# Exploring a minibinder's interface with a bacterial acetyltransferase

The binder covers a broad stretch of β-sheet on its target, a bacterial acetyltransferase family protein, along with neighboring helices and loops. This surface mixes strand backbone available for hydrogen bonding, hydrophobic patches and acidic side chains.

Target sequence: MWSLLESFYNEGHVVRAIYLDEEAVGFFMWVHEGRDKVSIWRFMVDAKHQNKGIGRVALKLAIEEIKQAPNIKQIEICYNPTNPVAKPFYSQFGFEEVGLDEDGEDMLAIIEL

The starting minibinder has 76 residues, with a strand near each end and three helices between them.

Starting sequence: EKVYTEEVRGPGEFARVLRRVQKRAGGRVSEAFLEFIEKLEELPDTPEAFQRFLRENRRSLRKIFGEDADRFLSAV

Predicted starting complex, target first:
Amino acid sequence: MWSLLESFYNEGHVVRAIYLDEEAVGFFMWVHEGRDKVSIWRFMVDAKHQNKGIGRVALKLAIEEIKQAPNIKQIEICYNPTNPVAKPFYSQFGFEEVGLDEDGEDMLAIIEL
Amino acid sequence: EKVYTEEVRGPGEFARVLRRVQKRAGGRVSEAFLEFIEKLEELPDTPEAFQRFLRENRRSLRKIFGEDADRFLSAV
């Protein structure tokens, strides 16, 4: 019953597990917000596999998949503004900071497509 | 050697992924992280229950994974 209503809202969550070979090493998710925006939430990679570029490859794949939807004009991500790794990491993909979220806790950054 | 992603469509599958991540962290995850896994394991294993749970828990998700994010984020 409610699943039909969900499809009409253009609202949905995509969760993707990140694998290195056959091992799950992290995950991320994104949500469609309206017709033309995707917001990427929480992005984790197993600490044991840090410094192997796994996060960079996984985010690249996520952006490429999101871009397959021709109506998307904006990709948003959030991160802790005090995390010294997050800003340079996301900036290399073209994310530009636009300000803190509604709760004042996370920095929001956006790629315009 | 090969990095790829696969979509997770249900709460049971997500819980299994998170438990594998938990095991590799040596069990060093927050109590909130563990409670989140347990909630997933209690849901009906359907895409509809999954989407509803994710939508209703958006703020909790940010808090839960924010507490563990620094241990897992820095893969560059």

All structures and outcomes here are computed rather than measured, so each statement about binding is a prediction drawn from a modeled interface. Each variant is built on, and compared with, the best design so far, called the reference. Changed residues always belong to the binder, and the partners they contact belong to the target.

## Variant 1

The binder takes leucine in place of Thr5, leucine in place of Val21 and alanine in place of Val76. Thr5 hydrogen-bonds to target Arg16 and touches Ile18 and Phe28. Val21 grazes target Ala24, Val25 and Gly26, while Val76 meets Phe89.

Predicted affinity rises, and this variant becomes the reference. Leu5 gives up the hydrogen bonds but reaches target Leu61 and Ala62, Leu21 settles against Val25, Gly26 and Phe27, and Ala76 still meets Phe89. Fuller hydrophobic packing probably helps, though no single change can be credited.

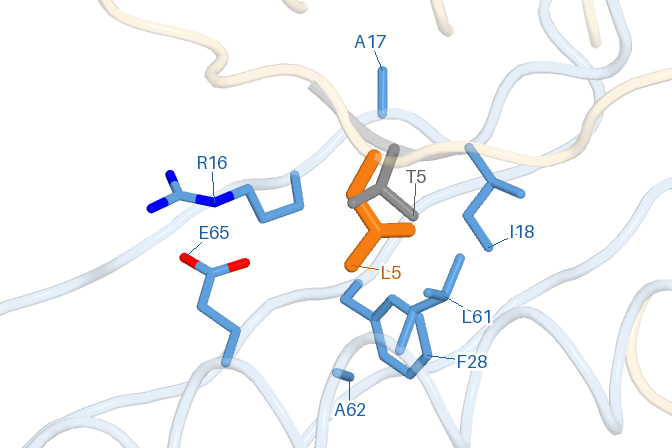
Leucine (orange) in place of Thr5 (gray), with target residues in blue, including Arg16, Ile18, Phe28, Leu61 and Ala62. Here and below, any dashes link polar atoms that lie close in one sampled model; the text goes by what most predictions agree on, which may be fewer bonds.

## Variant 2

This variant has glutamine in place of both Tyr4 and Leu21, and phenylalanine in place of Arg59. Tyr4 lies against target Tyr19 and Asp21, Leu21 covers Val25 through Phe27, and Arg59 forms a salt bridge with Asp103.

Predicted affinity falls sharply. Gln4 keeps only its backbone pairing, Gln21 touches only target Phe27, and Phe59 finds no lasting partner. A polar amide on a hydrophobic patch is one plausible cost, and the lost salt bridge another.

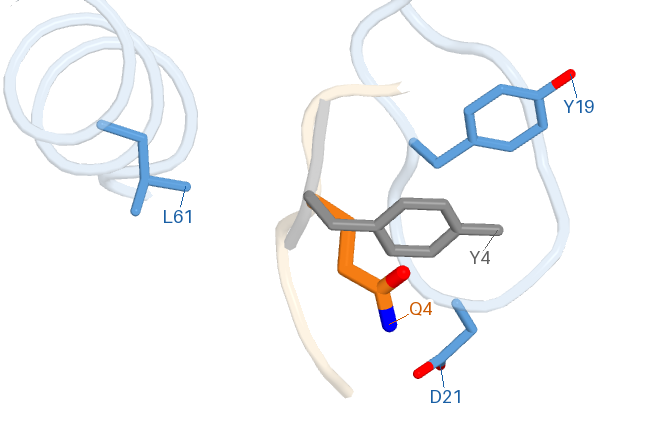
Glutamine in place of Tyr4, beside target Tyr19, Asp21 and Leu61.

## Variant 3

The changes are phenylalanine in place of Arg20, valine in place of Arg24 and glutamate in place of Arg58. Arg20 hydrogen-bonds to target Tyr19, Arg24 pairs with Glu23, and Arg58 pairs with Glu11 and Glu33.

The result is a large fall in predicted affinity. The binder shifts, with Phe20 against target Val25 through Phe27, Val24 skimming Met44 and Glu58 meeting Tyr9. Removing positive charges opposite acidic residues may loosen the original placement.

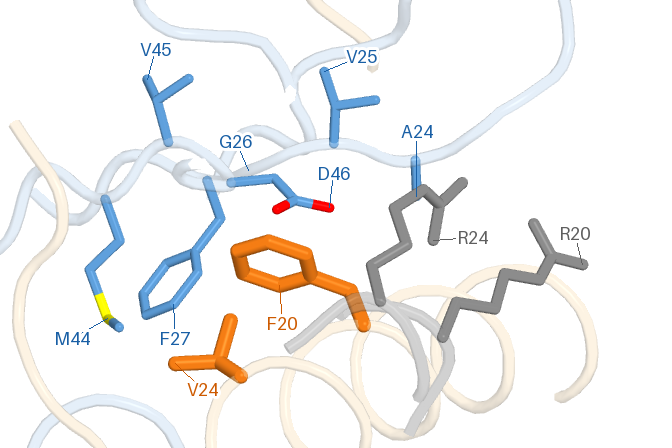
Phenylalanine in place of Arg20 and valine in place of Arg24, near target Val25, Phe27, Met44 and Asp46.

## Variant 4

Here the binder carries aspartate in place of both Lys2 and Arg62, lysine in place of Leu21 and isoleucine in place of Leu54. Lys2 bonds through its backbone to target Asp21, and Arg62 pairs with Asp101 and Asp106. Leu21 covers target Val25 through Phe27, and Leu54 touches His13.

Predicted affinity falls steeply. The binder cannot be placed reliably, so there are no new contacts to interpret. Burying a charge at position 21 would be costly, but this explanation is conjecture.

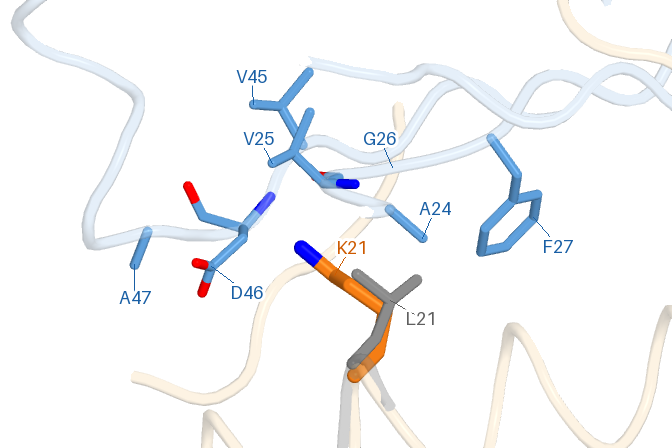
Lysine in place of Leu21, with the variant overlaid on the reference pose near target Ala24 through Phe27.

## Variant 5

This design puts serine in place of Val3, tyrosine in place of Leu18, lysine in place of Arg24 and arginine in place of Ala75. Val3 touches target Ile54 and Val57, Leu18 meets Phe27, Arg24 pairs with Glu23, and Ala75 rests on Val85.

Predicted affinity falls far below the reference. In a shifted pose, Ser3 loses target Ile54, Tyr18 only brushes Phe27, Lys24 lacks the salt bridge, and Arg75 has no stable contact. Adding polar groups at several hydrophobic sites probably contributes.

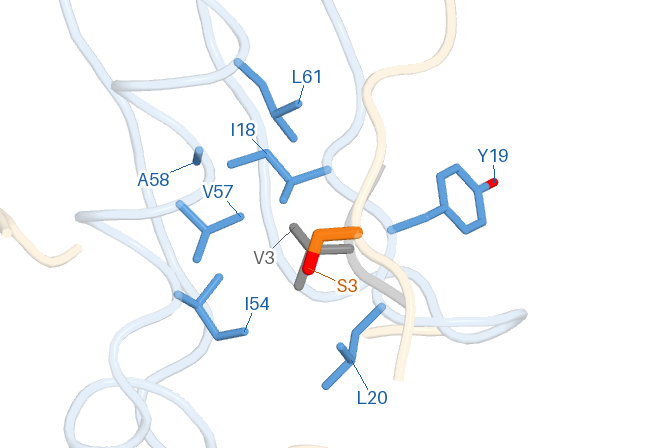
Serine in place of Val3, among target residues including Ile54, Val57 and Ala58.

## Variant 6

The binder takes serine in place of Glu1, valine in place of Glu6, proline in place of Glu7 and leucine in place of Ala75. Glu1 grazes target Leu20 and Asp21, Glu6 pairs with the Ala17 backbone and touches Tyr19, Glu7 meets Arg16, and Ala75 rests on Val85.

Predicted affinity rises, and all four changes pass into the new reference. The first three positions keep their contacts. Leu75 packs against target Phe43 and Phe89, while its backbone hydrogen-bonds to Phe43 and Tyr90. It may anchor the binder's second strand among these aromatic rings, although shedding negative charge could also help.

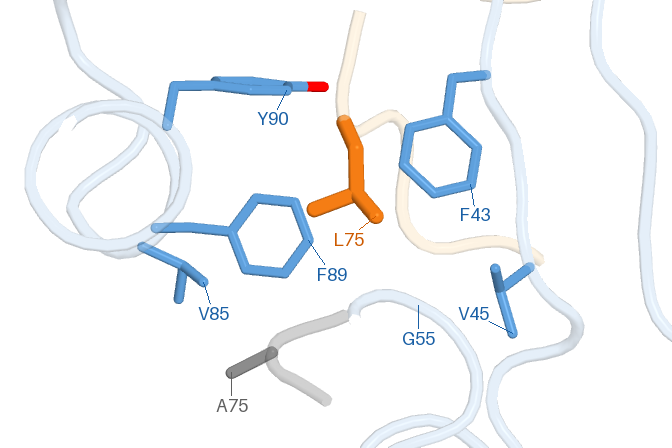
Leucine in place of Ala75, with the earlier binder overlaid on the new pose near target Phe43, Val85, Phe89 and Tyr90.

## Variant 7

The changes are phenylalanine in place of Leu21, threonine in place of Leu54 and histidine in place of Arg71. Leu21 now spans target Ala24 through Phe27, Leu54 touches His13, and Arg71 pairs with the Ala47 backbone.

A large fall in predicted affinity follows. Phe21 trades target Phe27 for Asp46, Thr54 adds a hydrogen bond to His13, and His71 loses the backbone pairing. A rigid ring may fit position 21 less well than leucine, despite being hydrophobic.

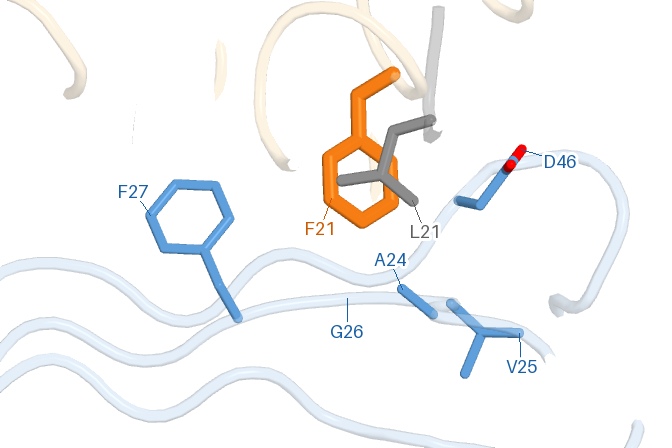
Phenylalanine in place of Leu21, beside target Ala24 through Phe27 and Asp46.

## Variant 8

This variant has tryptophan in place of Pro7, phenylalanine in place of Val8, methionine in place of Arg20 and leucine in place of Arg24. Pro7 touches target Arg16, Val8 pairs with the Val15 backbone, Arg20 hydrogen-bonds to Tyr19, and Arg24 forms salt bridges with Glu23 and Asp46.

Predicted affinity falls sharply. All four replacements still touch the target, but that backbone pairing, hydrogen bond and those salt bridges disappear. Nonpolar contact seems a poor substitute for polar bonds here.

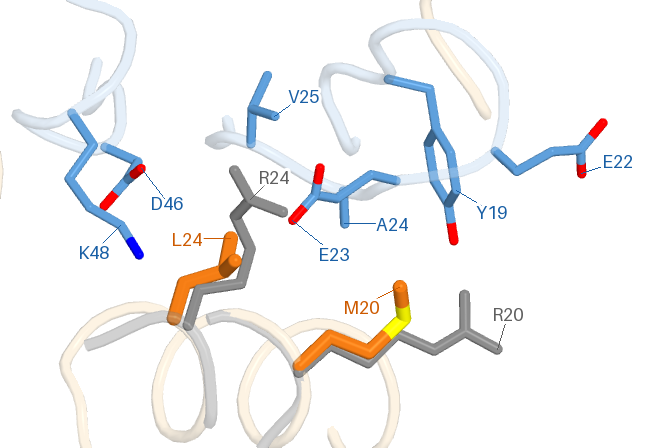
Leucine in place of Arg24 and methionine in place of Arg20, near target Tyr19, Glu23 and Asp46.

## Variant 9

The binder carries leucine in place of Phe14, glutamine in place of Arg55 and alanine in place of Phe72. Phe14 touches target Val15, Phe27 and Met29, Arg55 skims His13, and Phe72 spans Met44 through Asp46.

Predicted affinity falls by a wide margin. Gln55 settles against target His13, but Leu14 retains only Val15 and Ala72 only Met44. The smaller side chains likely leave hydrophobic surface poorly covered.

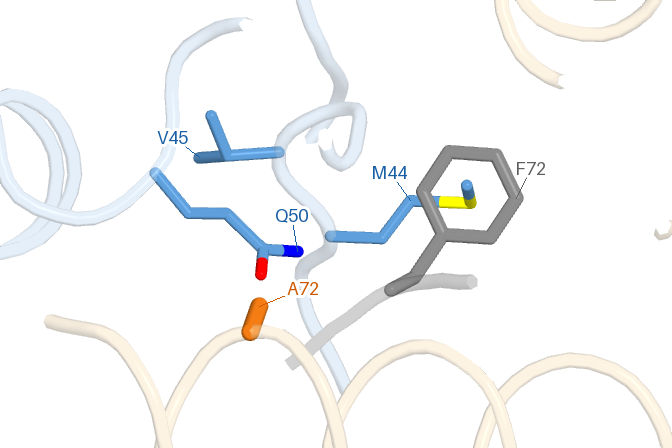
Alanine in place of Phe72, with the reference binder overlaid on the new pose near target Met44, Val45 and Gln50.

## Variant 10

This design puts leucine in place of Arg55, glycine in place of Arg62 and glutamate in place of Arg71. Arg55 skims target His13, and Arg71 pairs with the Ala47 backbone. Arg62 contacts target Trp41, Arg42 and Cys78 and forms a salt bridge with Asp106.

Predicted affinity holds about level, and the reference stays. Leu55 meets target His13, Glu71 keeps the backbone bond, and Gly62 only grazes Arg42. Arg62 seems dispensable despite its contacts, perhaps because repulsion from target Arg42 offsets them, although the other changes could be compensating.

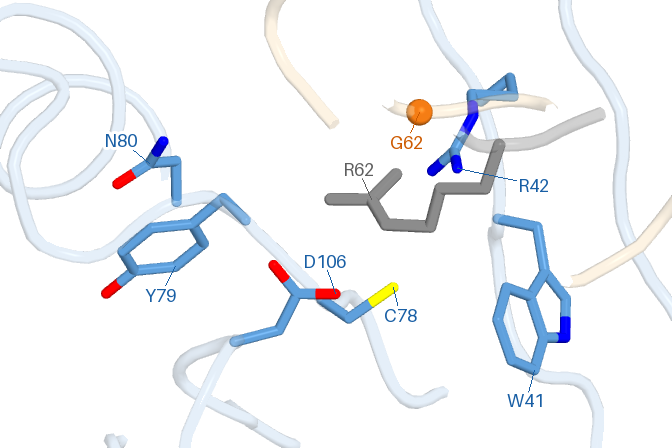
Glycine in place of Arg62, near target Trp41, Arg42, Cys78 and Asp106.

## Variant 11

The changes are arginine in place of Tyr4, glutamate in place of Val6, serine in place of Gln51 and lysine in place of Arg62. Tyr4 and Val6 touch target Tyr19, Gln51 hydrogen-bonds to the His13 backbone, and Arg62 reaches Trp41 and Asp106.

Predicted affinity falls. Arg4 and Glu6 preserve strand pairing and contact with target Tyr19, while Ser51 and Lys62 make only glancing contacts. Since glycine is tolerated at position 62, the lost Gln51 bond or the new strand charges seem likelier causes.

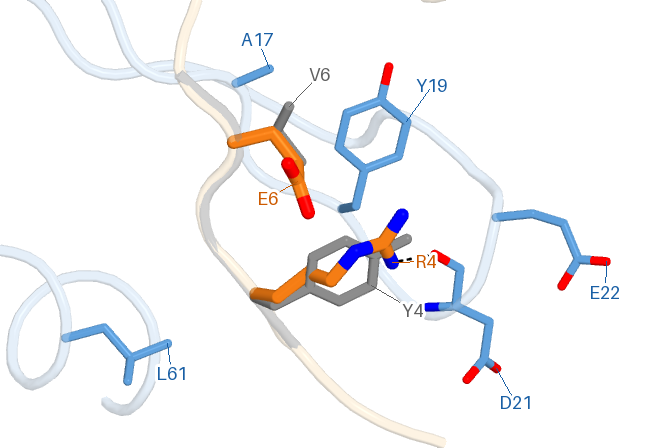
Arginine in place of Tyr4 and glutamate in place of Val6, near target Ala17, Tyr19 and Asp21.

## Variant 12

The binder takes serine in place of Phe50, valine in place of Arg58, lysine in place of Arg62 and leucine in place of Ala76. Phe50 touches target Val15, Arg58 pairs with Glu33, Arg62 pairs with Asp106, and Ala76 bonds through its backbone to Arg42 and Phe43.

The fall in predicted affinity is large. Ser50 loses contact and both salt bridges vanish. Leu76 touches more of the target but lacks alanine's backbone bonds, suggesting that its bulk displaces the strand's end. Any of these losses could matter.

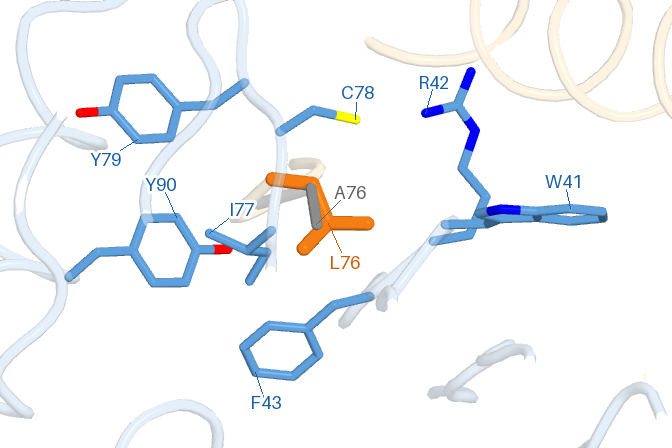
Leucine in place of Ala76, near target Trp41, Arg42, Phe43 and Ile77.

## Variant 13

This variant has tryptophan in place of Tyr4, phenylalanine in place of Arg52 and isoleucine in place of Phe72. Tyr4 lies against target Tyr19 and Asp21, Arg52 has no regular partner, and Phe72 spans Met44 through Asp46.

Predicted affinity falls below the reference. Trp4 keeps its hydrogen bonds, Phe52 stays unengaged, and Ile72 touches target Phe43 and Val45. Losing the ring over target Met44 may hurt, consistent with variant 9.

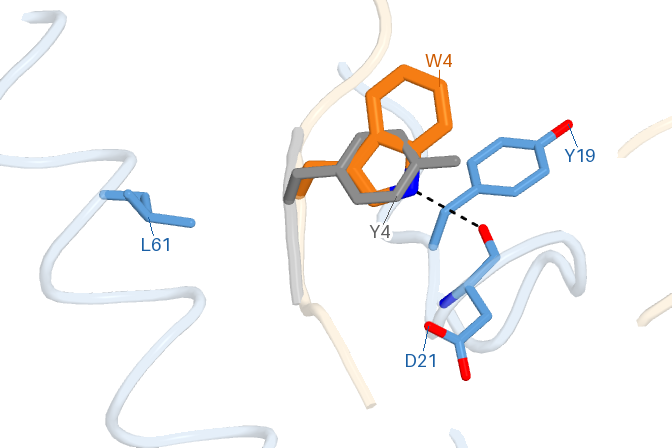
Tryptophan in place of Tyr4, beside target Tyr19, Asp21 and Leu61.

## Variant 14

Here the binder carries tyrosine in place of Arg24, isoleucine in place of Phe50 and tryptophan in place of Gly66. Arg24 bridges target Glu23 and Asp46, Phe50 touches Val15, and Gly66 grazes Arg42.

Predicted affinity falls. Tyr24 rests on target Glu23 but cannot form salt bridges, while Ile50 and Trp66 scarcely reach Val15 and Asn80, respectively. Lost charge pairing and looser packing are both plausible causes.

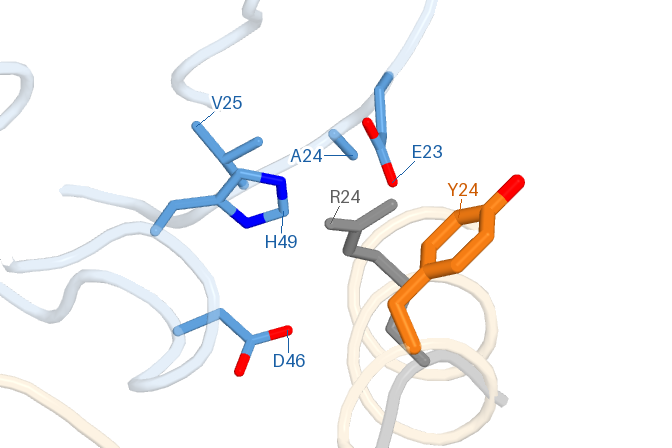
Tyrosine in place of Arg24, near target Glu23, Asp46 and His49.

## Variant 15

The changes are arginine in place of Leu5, isoleucine in place of Pro7, valine in place of Arg24 and methionine in place of Arg62. Leu5 nestles among target Ile18, Phe28, Leu61 and Ala62, and Pro7 meets Arg16. Arg24 pairs with target Glu23 and Asp46, and Arg62 with Asp106.

Predicted affinity falls steeply. Ile7 still meets target Arg16, but Val24 and Met62 form no salt bridges. Arg5 gains one with target Glu65, yet loses hydrophobic contacts and sits near the like-charged Arg16, probably a poor exchange.

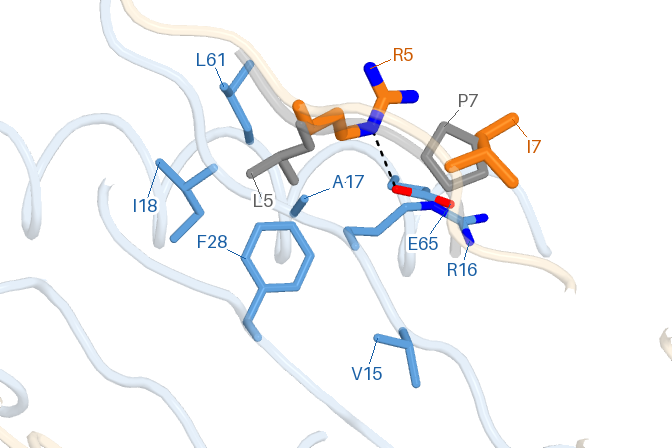
Arginine in place of Leu5 and isoleucine in place of Pro7, near target Arg16, Phe28 and Glu65.

## Variant 16

This design puts leucine in place of Tyr4, serine in place of the binder's Leu61 and threonine in place of Ser74. Tyr4 touches target Tyr19 and Asp21, binder Leu61 meets Trp41, and Ser74 hydrogen-bonds to Arg42.

Predicted affinity is essentially unchanged, so the reference stays. Leu4 keeps only backbone pairing, Ser61 makes faint contact, and Thr74 touches target Met44 and bonds through its backbone to Asn83. The Tyr4 ring therefore seems optional, which points toward the other changes in variant 2.

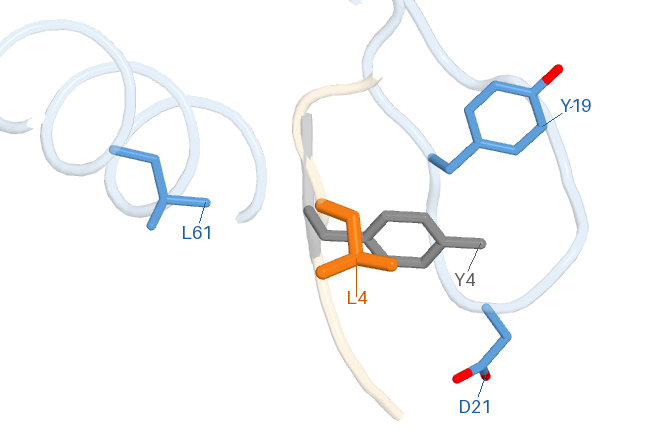
Leucine in place of Tyr4, beside target Tyr19, Asp21 and Leu61.

## What this target wants from a binder

The best design is variant 6, which also carries the changes from variant 1. Its modeled interface is confident, and its predicted affinity is far above that of the starting design.

Final sequence: SKVYLVPVRGPGEFARVLRRLQKRAGGRVSEAFLEFIEKLEELPDTPEAFQRFLRENRRSLRKIFGEDADRFLSLA

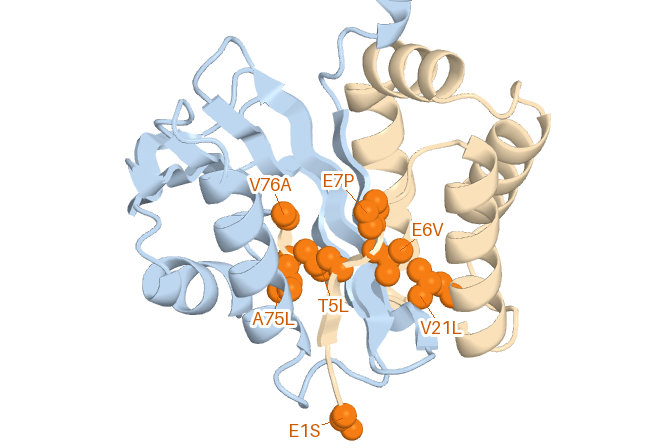
The final complex, with the target pale blue, the binder pale orange and side chains that differ from the start as orange spheres.

The predictions favor a binder whose end strands pair with the target's backbone, the first along target Val15 to Asp21 and the second along Phe43 to Ala47. Because changes always come in groups, the preferences of individual positions remain inferences.

Leucine is favored at binder position 5, against target Ile18, Phe28 and Leu61; at 21, over Ala24 through Phe27; and at 75, against Phe43 and Phe89. The predictions also favor keeping the binder's hydrophobic Val3, aromatic Phe14, Phe50 and Phe72, and small Ala76. Arginine suits binder position 24, facing target Glu23 and Asp46, and position 58, facing Glu33. Binder positions 4 and 62 appear more forgiving than their contacts suggest.

The predictions disfavor polar or charged groups at the hydrophobic sites, smaller replacements for those phenylalanines, any tested replacement of Arg24, and bulk that comes at the expense of backbone pairing.